# A nanobody interface on a plasmid stabilization protein

## The target and its site

The target is a plasmid stabilization protein from Campylobacterota, or possibly one domain of it. Its site is a largely helical surface where hydrophobic side chains lie between groups of acidic residues.

Target sequence: MEQSVRFDLEFDVIVQFIAKDSPLRALKFFDEVIDKIENIPNNPYAYRKKENAIDKNVRELIYKGYTIPFEIDNKKQKIIILGIFNQNLWE

The binder is a 124-residue nanobody (VHH) with the starting sequence: DVQLVESGGGLVHPGGSLRLSCAASGRNIRILYEGWFRQAPGKDREFVAAIINSLERTYYADSVQGRFTISRDNDKNSVYLQMNSLKPEDTAVYYCAARGKDPDNPGTGRLDYWGRGTQVTVSS

The two are predicted to dock like this:
Amino acid sequence: MEQSVRFDLEFDVIVQFIAKDSPLRALKFFDEVIDKIENIPNNPYAYRKKENAIDKNVRELIYKGYTIPFEIDNKKQKIIILGIFNQNLWE
Amino acid sequence: DVQLVESGGGLVHPGGSLRLSCAASGRNIRILYEGWFRQAPGKDREFVAAIINSLERTYYADSVQGRFTISRDNDKNSVYLQMNSLKPEDTAVYYCAARGKDPDNPGTGRLDYWGRGTQVTVSS
Repeated sequence: MEQSVRFDLEFDVIVQFIAKDSPLRALKFFDEVIDKIENIPNNPYAYRKKENAIDKNVRELIYKGYTIPFEIDNKKQKIIILGIFNQNLWE
Repeated sequence: DVQLVESGGGLVHPGGSLRLSCAASGRNIRILYEGWFRQAPGKDREFVAAIINSLERTYYADSVQGRFTISRDNDKNSVYLQMNSLKPEDTAVYYCAARGKDPDNPGTGRLDYWGRGTQVTVSS
């Protein structure tokens, strides 16, 4: 499993946003997201396909209102975490 | 298993500085974040500072923001807490803590490790 630069940057922004209110809640959120993405390889095809995806091998994990798109790279036999965002949250 | 050992505590006058160290040893696990907590007599243990290793981000309790700095030395597998402008209310036992995952046991999720603590006393 691999985390993209885009995911790391987007994740950092969200964690910092939560930490302004509560550093402990930010650490818990970080921990929970890591748990969720690390479970993806156990059954990656159980996750729903991203509608309007340009790449047919892209699926998404939904957690606490966040969308985490990931790609199943069969050629390299790995999962690539593409990003994390909340469509209901405007900066 | 994993052991966390704090050092650097002691007695210091108000306005002084101390640097706490936390050395980790033992079995390798995947560390997600490390931090410092403190407990004064008769009070609950409270969060002081944390560092998320993968994001290289630090977080502080409001009461220590601007005075304390957490840092990590990956080569020494150690975490530090630089405490400046110390006040009597900073007097407490300071505990190093780490949160990690055992890659060989995916069903359990989280592992928490705590040191035994080091006393910091700020007094005239």

All structures and effects described here are predictions from a structural model, plausible but untested by experiment. Residues are numbered sequentially along each chain, without an antibody numbering scheme.

At the outset, binder Y33, F37, F47, A50, I52, L55 and Y59 cover a hydrophobic patch formed by target V15, A19, P23, L24, L27 and F30. On one flank, binder R57 pairs with target D12. On the other, binder R30, R99, K101 and R110 meet target D31, D35 and E38. Each mutant is made from, and compared with, the best binder so far, called the parent.

## Position 55 and the charged contacts

After L55Y in CDR2, the predicted affinity for the target is higher. Leucine contacts target D12, V15 and F30, whereas tyrosine gives up V15 and extends to target D8 and F11. Binder Y33 also gains contact with target F30. The larger ring probably suits a surface lined with phenylalanines, with a polar tip compatible with the nearby aspartates. This mutant becomes the parent.

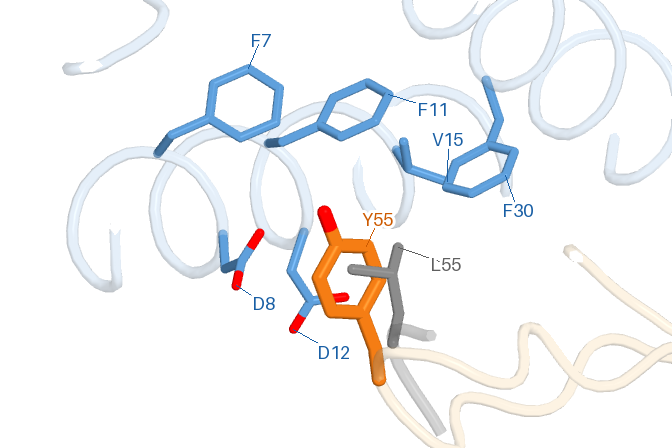
L55Y near target D8, F11, D12, V15 and F30, with the old side chain gray, the new one orange and target residues blue. Each close-up shows one of several predicted models, with close polar atoms joined by dashes; the text goes by what most predictions agree on, which may be fewer bonds.

Grafting L32V/Y55H onto the parent loosens its modelled grip on the target. Histidine keeps target D8 but loses F11, D12 and F30. In CDR1, V32 settles against target F30 as binder Y33 leaves it, while binder Y59 gains target V15 and L27. Reduced coverage at position 55 is a plausible cost, although the edits are not separated.

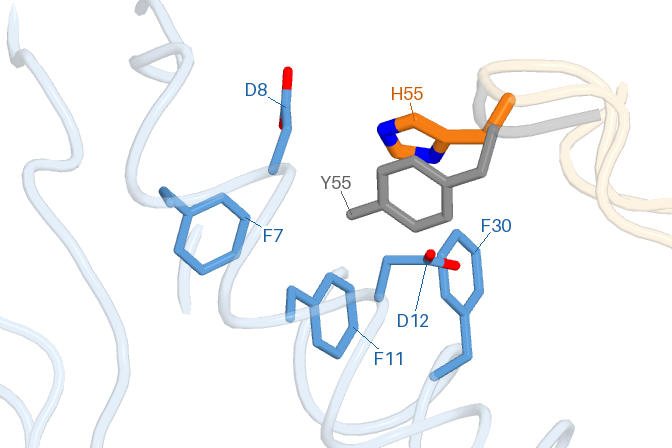
Y55H beside target F7, D8, F11, D12 and F30.

The CDR3 mutant R99K is predicted to underperform the parent. Like arginine, lysine lies against target D31 and forms a salt bridge with it. However, binder K101 loses its bridge to target D35, and binder Y59 loses target P23. Charge alone appears insufficient here, and arginine's broad guanidinium group may hold the surrounding interface in better register.

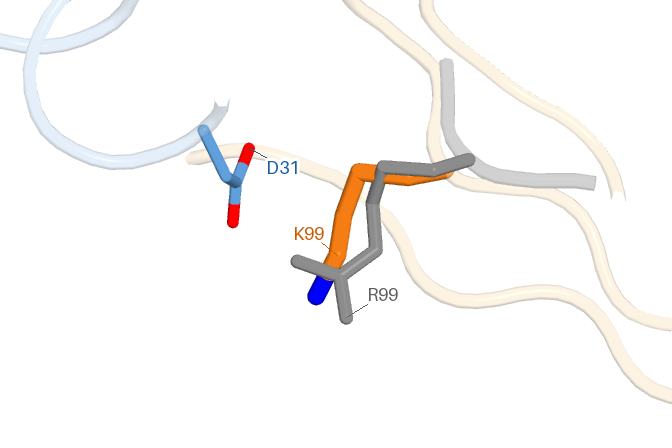
R99K beside target D31.

Predicted affinity for the K101R mutant stays about the same. This CDR3 lysine already bridges to target D35 and E38, and arginine keeps those pairings while lying more closely against both residues. The added contact brings no evident benefit, and the parent is retained.

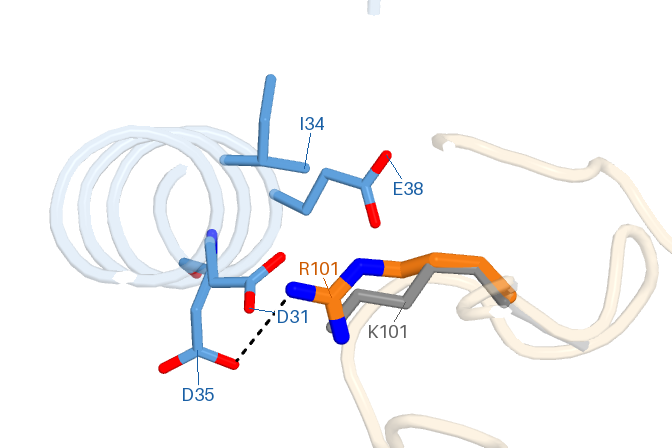
K101R with target D31, I34, D35 and E38.

After R57D/R99M, the computed affinity is lower. In CDR2, D57 still hydrogen-bonds to target Q16, but places a negative charge beside target D12 where arginine forms a salt bridge. In CDR3, M99 loses target D31 and finds no lasting partner. Both edits remove positive charge from an acidic site, and either could account for the decline.

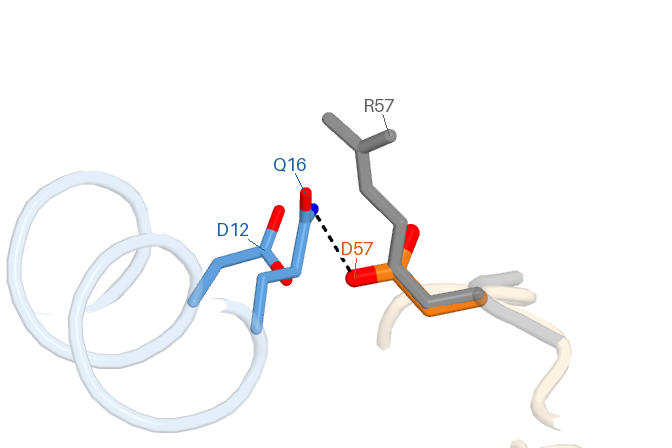
R57D beside target D12 and Q16.

## CDR1 and the hydrophobic center

Introducing Y33R/I52N is predicted to loosen the parent's grip. In CDR1, arginine replaces tyrosine's hydrogen bond to target D31 with a salt bridge. Both edited positions keep target L27 but lose F30, and binder R99 lies less closely against target D31. New contacts from binder S54 and Y59 apparently do not make up for putting polar side chains over the hydrophobic patch.

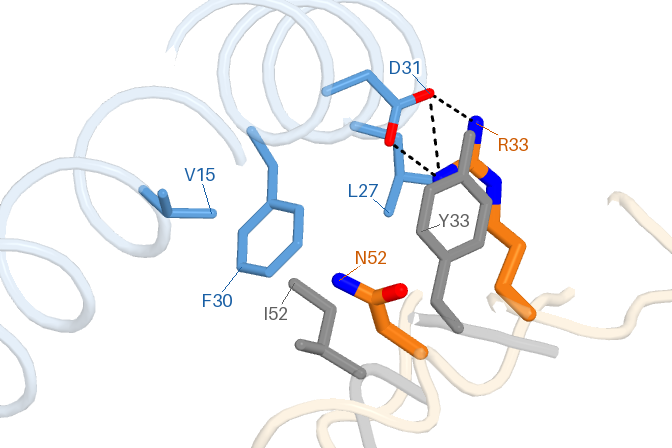
Y33R/I52N with target V15, L27, F30 and D31.

In the model, R30Y/P106E falls far short of the parent. The mutant cannot be placed reliably on the target, so its contacts are unknown. R30Y removes the CDR1 charge that pairs with target E38, while P106E changes a CDR3 proline that has no persistent contact. A lost salt bridge, an altered loop shape and repulsion from the acidic surface are all possible causes.

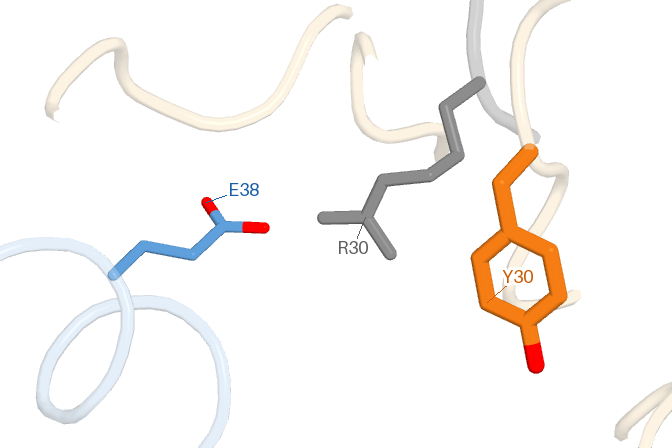
R30Y with target E38.

Predicted affinity for the R30G/Y55L mutant goes down. Glycine forfeits the salt bridge to target E38, and binder K101 loses its bridge to target D35. Leucine regains target V15 at the expense of D8 and F11. Because this reverses the favorable L55Y edit, it probably contributes, but the share due to R30G is unresolved.

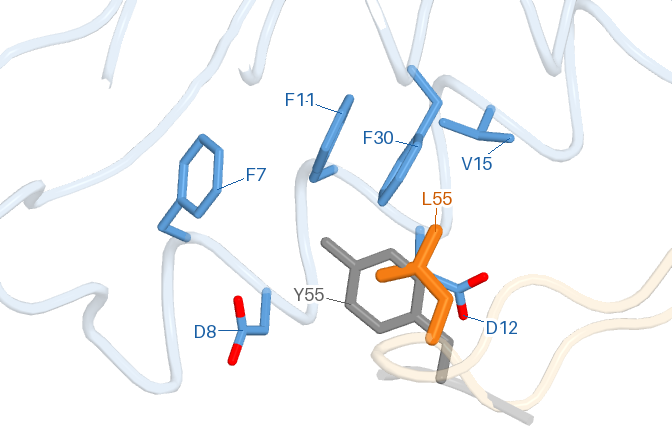
Y55L among target D8, F11, D12, V15 and F30.

After R30K/A50L, the expected affinity is much lower, and the model finds no dependable binding arrangement. Lysine preserves the charge that pairs with target E38 in the parent, although with a shorter reach. The small A50 of CDR2 sits directly against target L27, so leucine may crowd the center of the interface. Neither edit is tested alone.

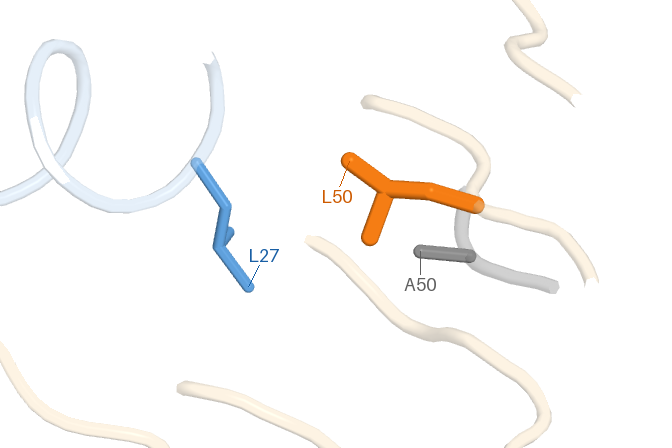
A50L with target L27.

Adding Y33F/Y59S to the parent greatly weakens its predicted hold and leaves its position on the target uncertain. Phenylalanine lacks the hydroxyl through which binder Y33 can bond to target D31. Serine removes the CDR2 ring that covers target A19 and P23. The latter is the larger chemical change, but both losses may matter.

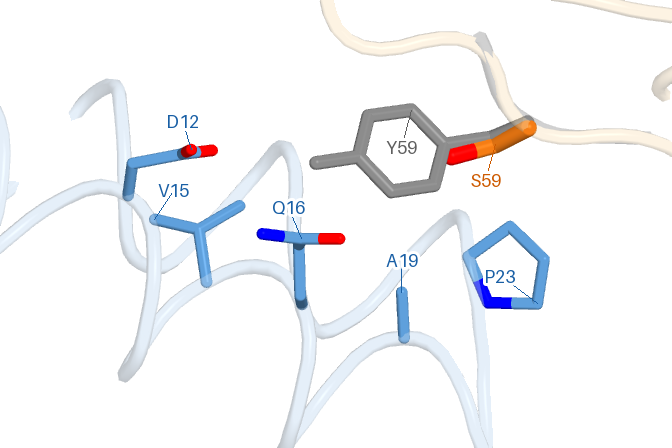
Y59S, laid onto the parent's pose, with target D12, V15, Q16, A19 and P23.

The I52W/R99L mutant is computed to perform far worse than the parent, with no trustworthy geometry to inspect. Binder I52 fits against target L27 and F30, where tryptophan may be too bulky. Leucine at position 99 cannot form the salt bridge to target D31. Added hydrophobicity seems of little use when it disregards local shape and charge.

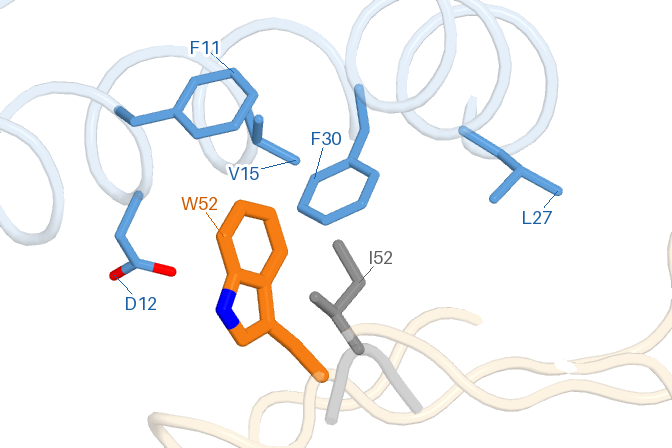
I52W with target F11, D12, V15, L27 and F30.

Predicted affinity for Y33I/R57S goes up. Isoleucine retains target L27 and F30 but gives up D31. Serine only grazes target D12, losing the salt bridge there and the hydrogen bond to Q16. Meanwhile, binder F47 gains target L27, and binder Y59 trades target P23 for V15 and L27. The smaller side chains may let the hydrophobic surfaces settle together, although neither edit can be credited alone. Both join L55Y in the parent.

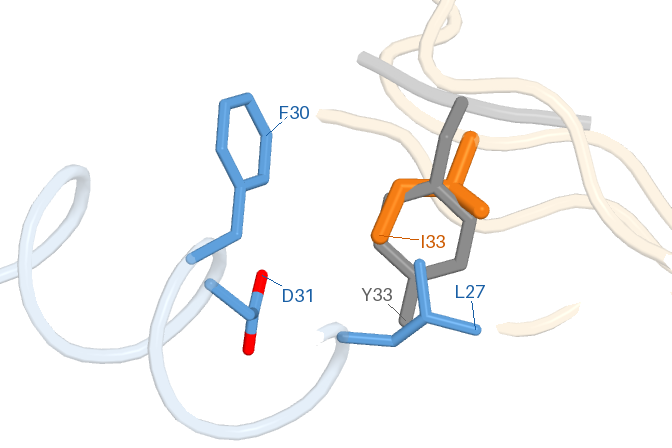
Y33I beside target L27, F30 and D31.

## The CDR2 and CDR3 loops

After A50V/Y55G, the modelled affinity is far lower, and no well-defined complex emerges. Valine adds a branched side chain where alanine meets target L27. Glycine removes a ring that, in this parent, contacts target D8, F11, D12 and F30 and hydrogen-bonds to D8. Crowding at one position and a gap at the other could each contribute.

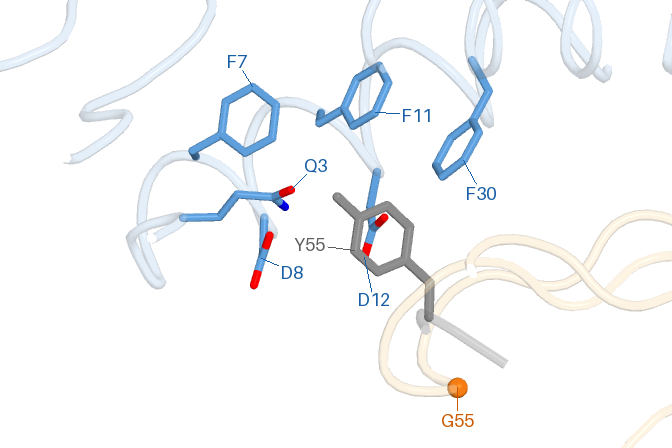
Y55G with target Q3, F7, D8, F11, D12 and F30.

Grafting D104S onto the parent leaves its predicted grip essentially unchanged. Neither aspartate nor serine at this CDR3 position touches the target consistently. Removing a negative charge might seem useful against an acidic site, but this one apparently lies too far from the interface to matter. The edit is not kept.

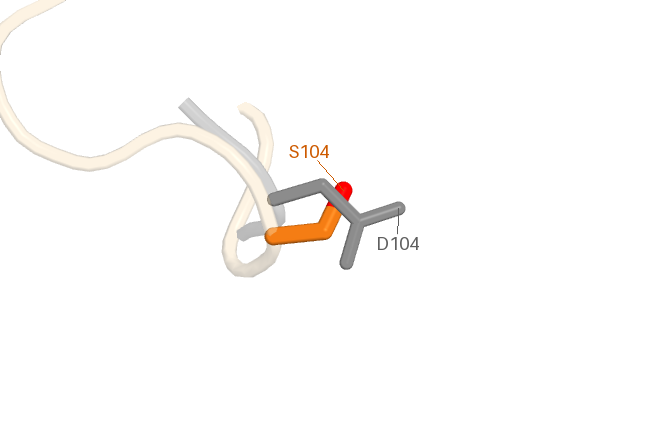
D104S, with no target residue close enough to be drawn.

The S57L/Y59N mutant is predicted to underperform the parent by a wide margin, and its placement is unreliable. Leucine adds bulk where serine only brushes target D12, and asparagine replaces the ring lying across target V15, A19 and L27. As with Y33F/Y59S, a large decline accompanies a small polar residue at position 59, which suggests, without isolating the effect, that the ring matters.

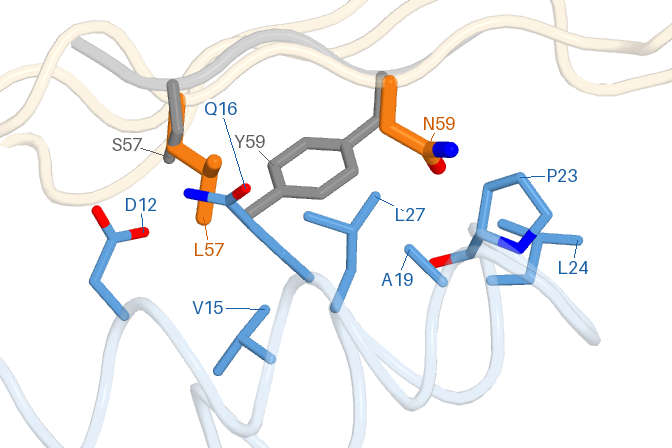
S57L/Y59N, laid onto the parent's pose, with target D12, V15, Q16, A19 and L27.

Predicted affinity for Y55G alone drops sharply, and the model cannot settle on a bound position. Glycine offers nothing to replace tyrosine's contacts with target D8, F11, D12 and F30, and may also make CDR2 more flexible. This edit is sufficient for a decline like that of A50V/Y55G, so the effect of A50V remains unknown.

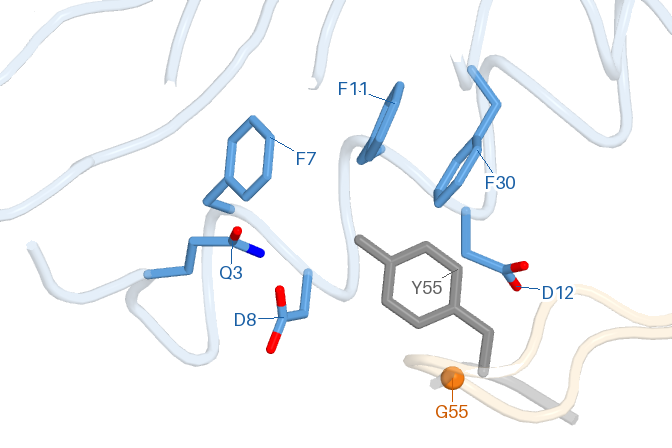
Y55G among target Q3, F7, D8, F11, D12 and F30.

After I52E/Y55W, the computed affinity is much lower, with no credible arrangement of the two chains. In the parent's geometry, glutamate would place a charge against target L27 and F30, where shedding its water would be costly. Tryptophan keeps position 55 aromatic but lacks tyrosine's hydroxyl for bonding to target D8. This mutant does not distinguish between those effects.

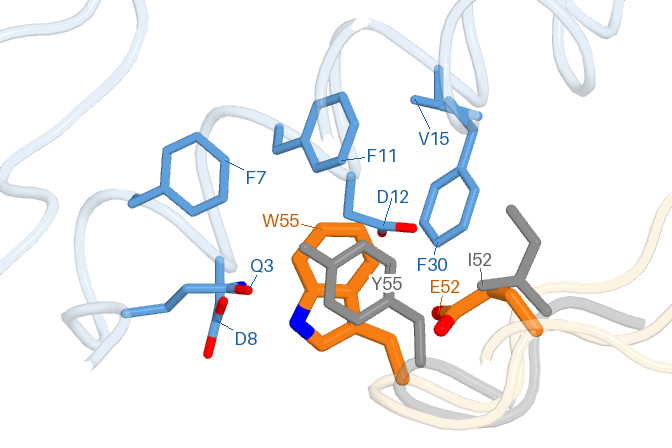
I52E/Y55W with target F7, D8, F11, D12, V15 and F30.

Placing Y55W/R99K in the parent loosens its predicted grip. Tryptophan covers target F11, D12, V15 and F30 but loses D8. Lysine touches target D31 without a salt bridge, and binder K101 loses target D35, although binder R110 gains target I34, D35 and E38. R99K is unfavorable alone in the earlier parent, so tryptophan need not be responsible. The defined complex here also points to I52E as the likelier disruption in the preceding mutant.

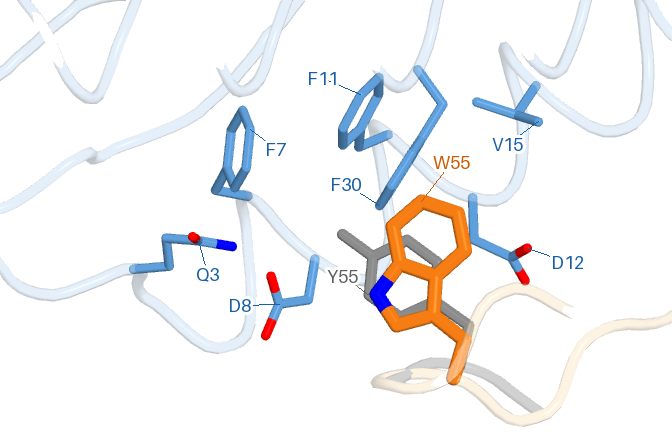
Y55W beside target D8, F11, D12, V15 and F30.

The K101R/D102G mutant is predicted to outperform the parent. In place of lysine's bridge to target D35, arginine bridges to target D31 and E38 and hydrogen-bonds to the D31 backbone. Binder position 102 makes no lasting contact before or after. Since K101R alone is neutral in the earlier parent, glycine may help by freeing the loop or removing a negative charge, although the intervening Y33I/R57S could also matter. Both edits are kept.

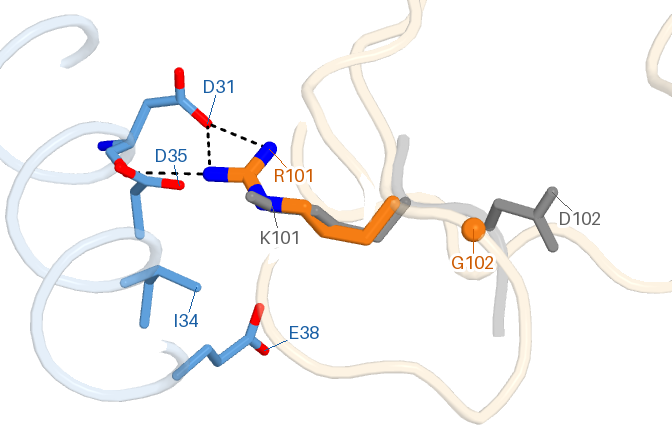
K101R/D102G with target D31, I34, D35 and E38.

## The whole interface

The best design carries Y33I/L55Y/R57S/K101R/D102G. It is predicted to bind far better than the starting nanobody, and its interface is modelled with confidence.

Final sequence: DVQLVESGGGLVHPGGSLRLSCAASGRNIRILIEGWFRQAPGKDREFVAAIINSYESTYYADSVQGRFTISRDNDKNSVYLQMNSLKPEDTAVYYCAARGRGPDNPGTGRLDYWGRGTQVTVSS

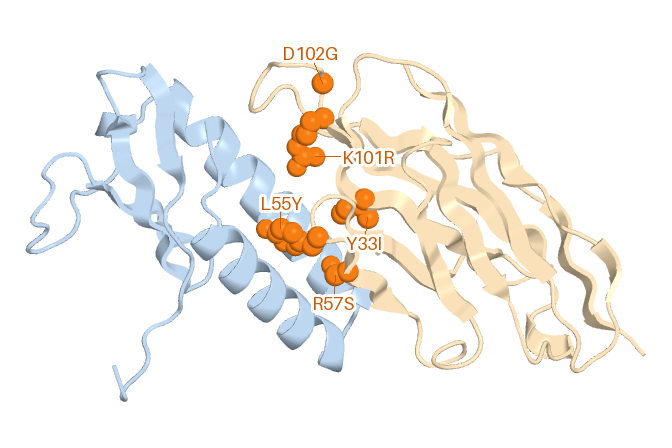
The final complex, with the target pale blue, the binder pale orange and side chains that differ from the start as orange spheres.

The predictions favor a closely fitted hydrophobic center. Binder I33, A50 and I52 supply compact nonpolar side chains around target L27 and F30, while Y59 spreads an aromatic ring across target V15, Q16, A19 and L27. Framework F37 and F47 cover the region around target L24, although neither is varied. The clearest single preference is for tyrosine at binder position 55, which reaches target F11 and F30 and hydrogen-bonds to D8.

Along the acidic stretch from target D31 to E38, the favored design presents arginines at 30, 99, 101 and 110. Lysine is a poorer substitute at 99, and the gain with R101 appears only alongside G102. Not every salt bridge is needed, since a small serine serves at 57 when paired with I33.

The predictions argue against shrinking position 55 or replacing R99. Less directly, because the evidence comes from paired edits, they also discourage small polar residues at 59, polar or very bulky residues at 52, added bulk at 50 and replacement of binder R30.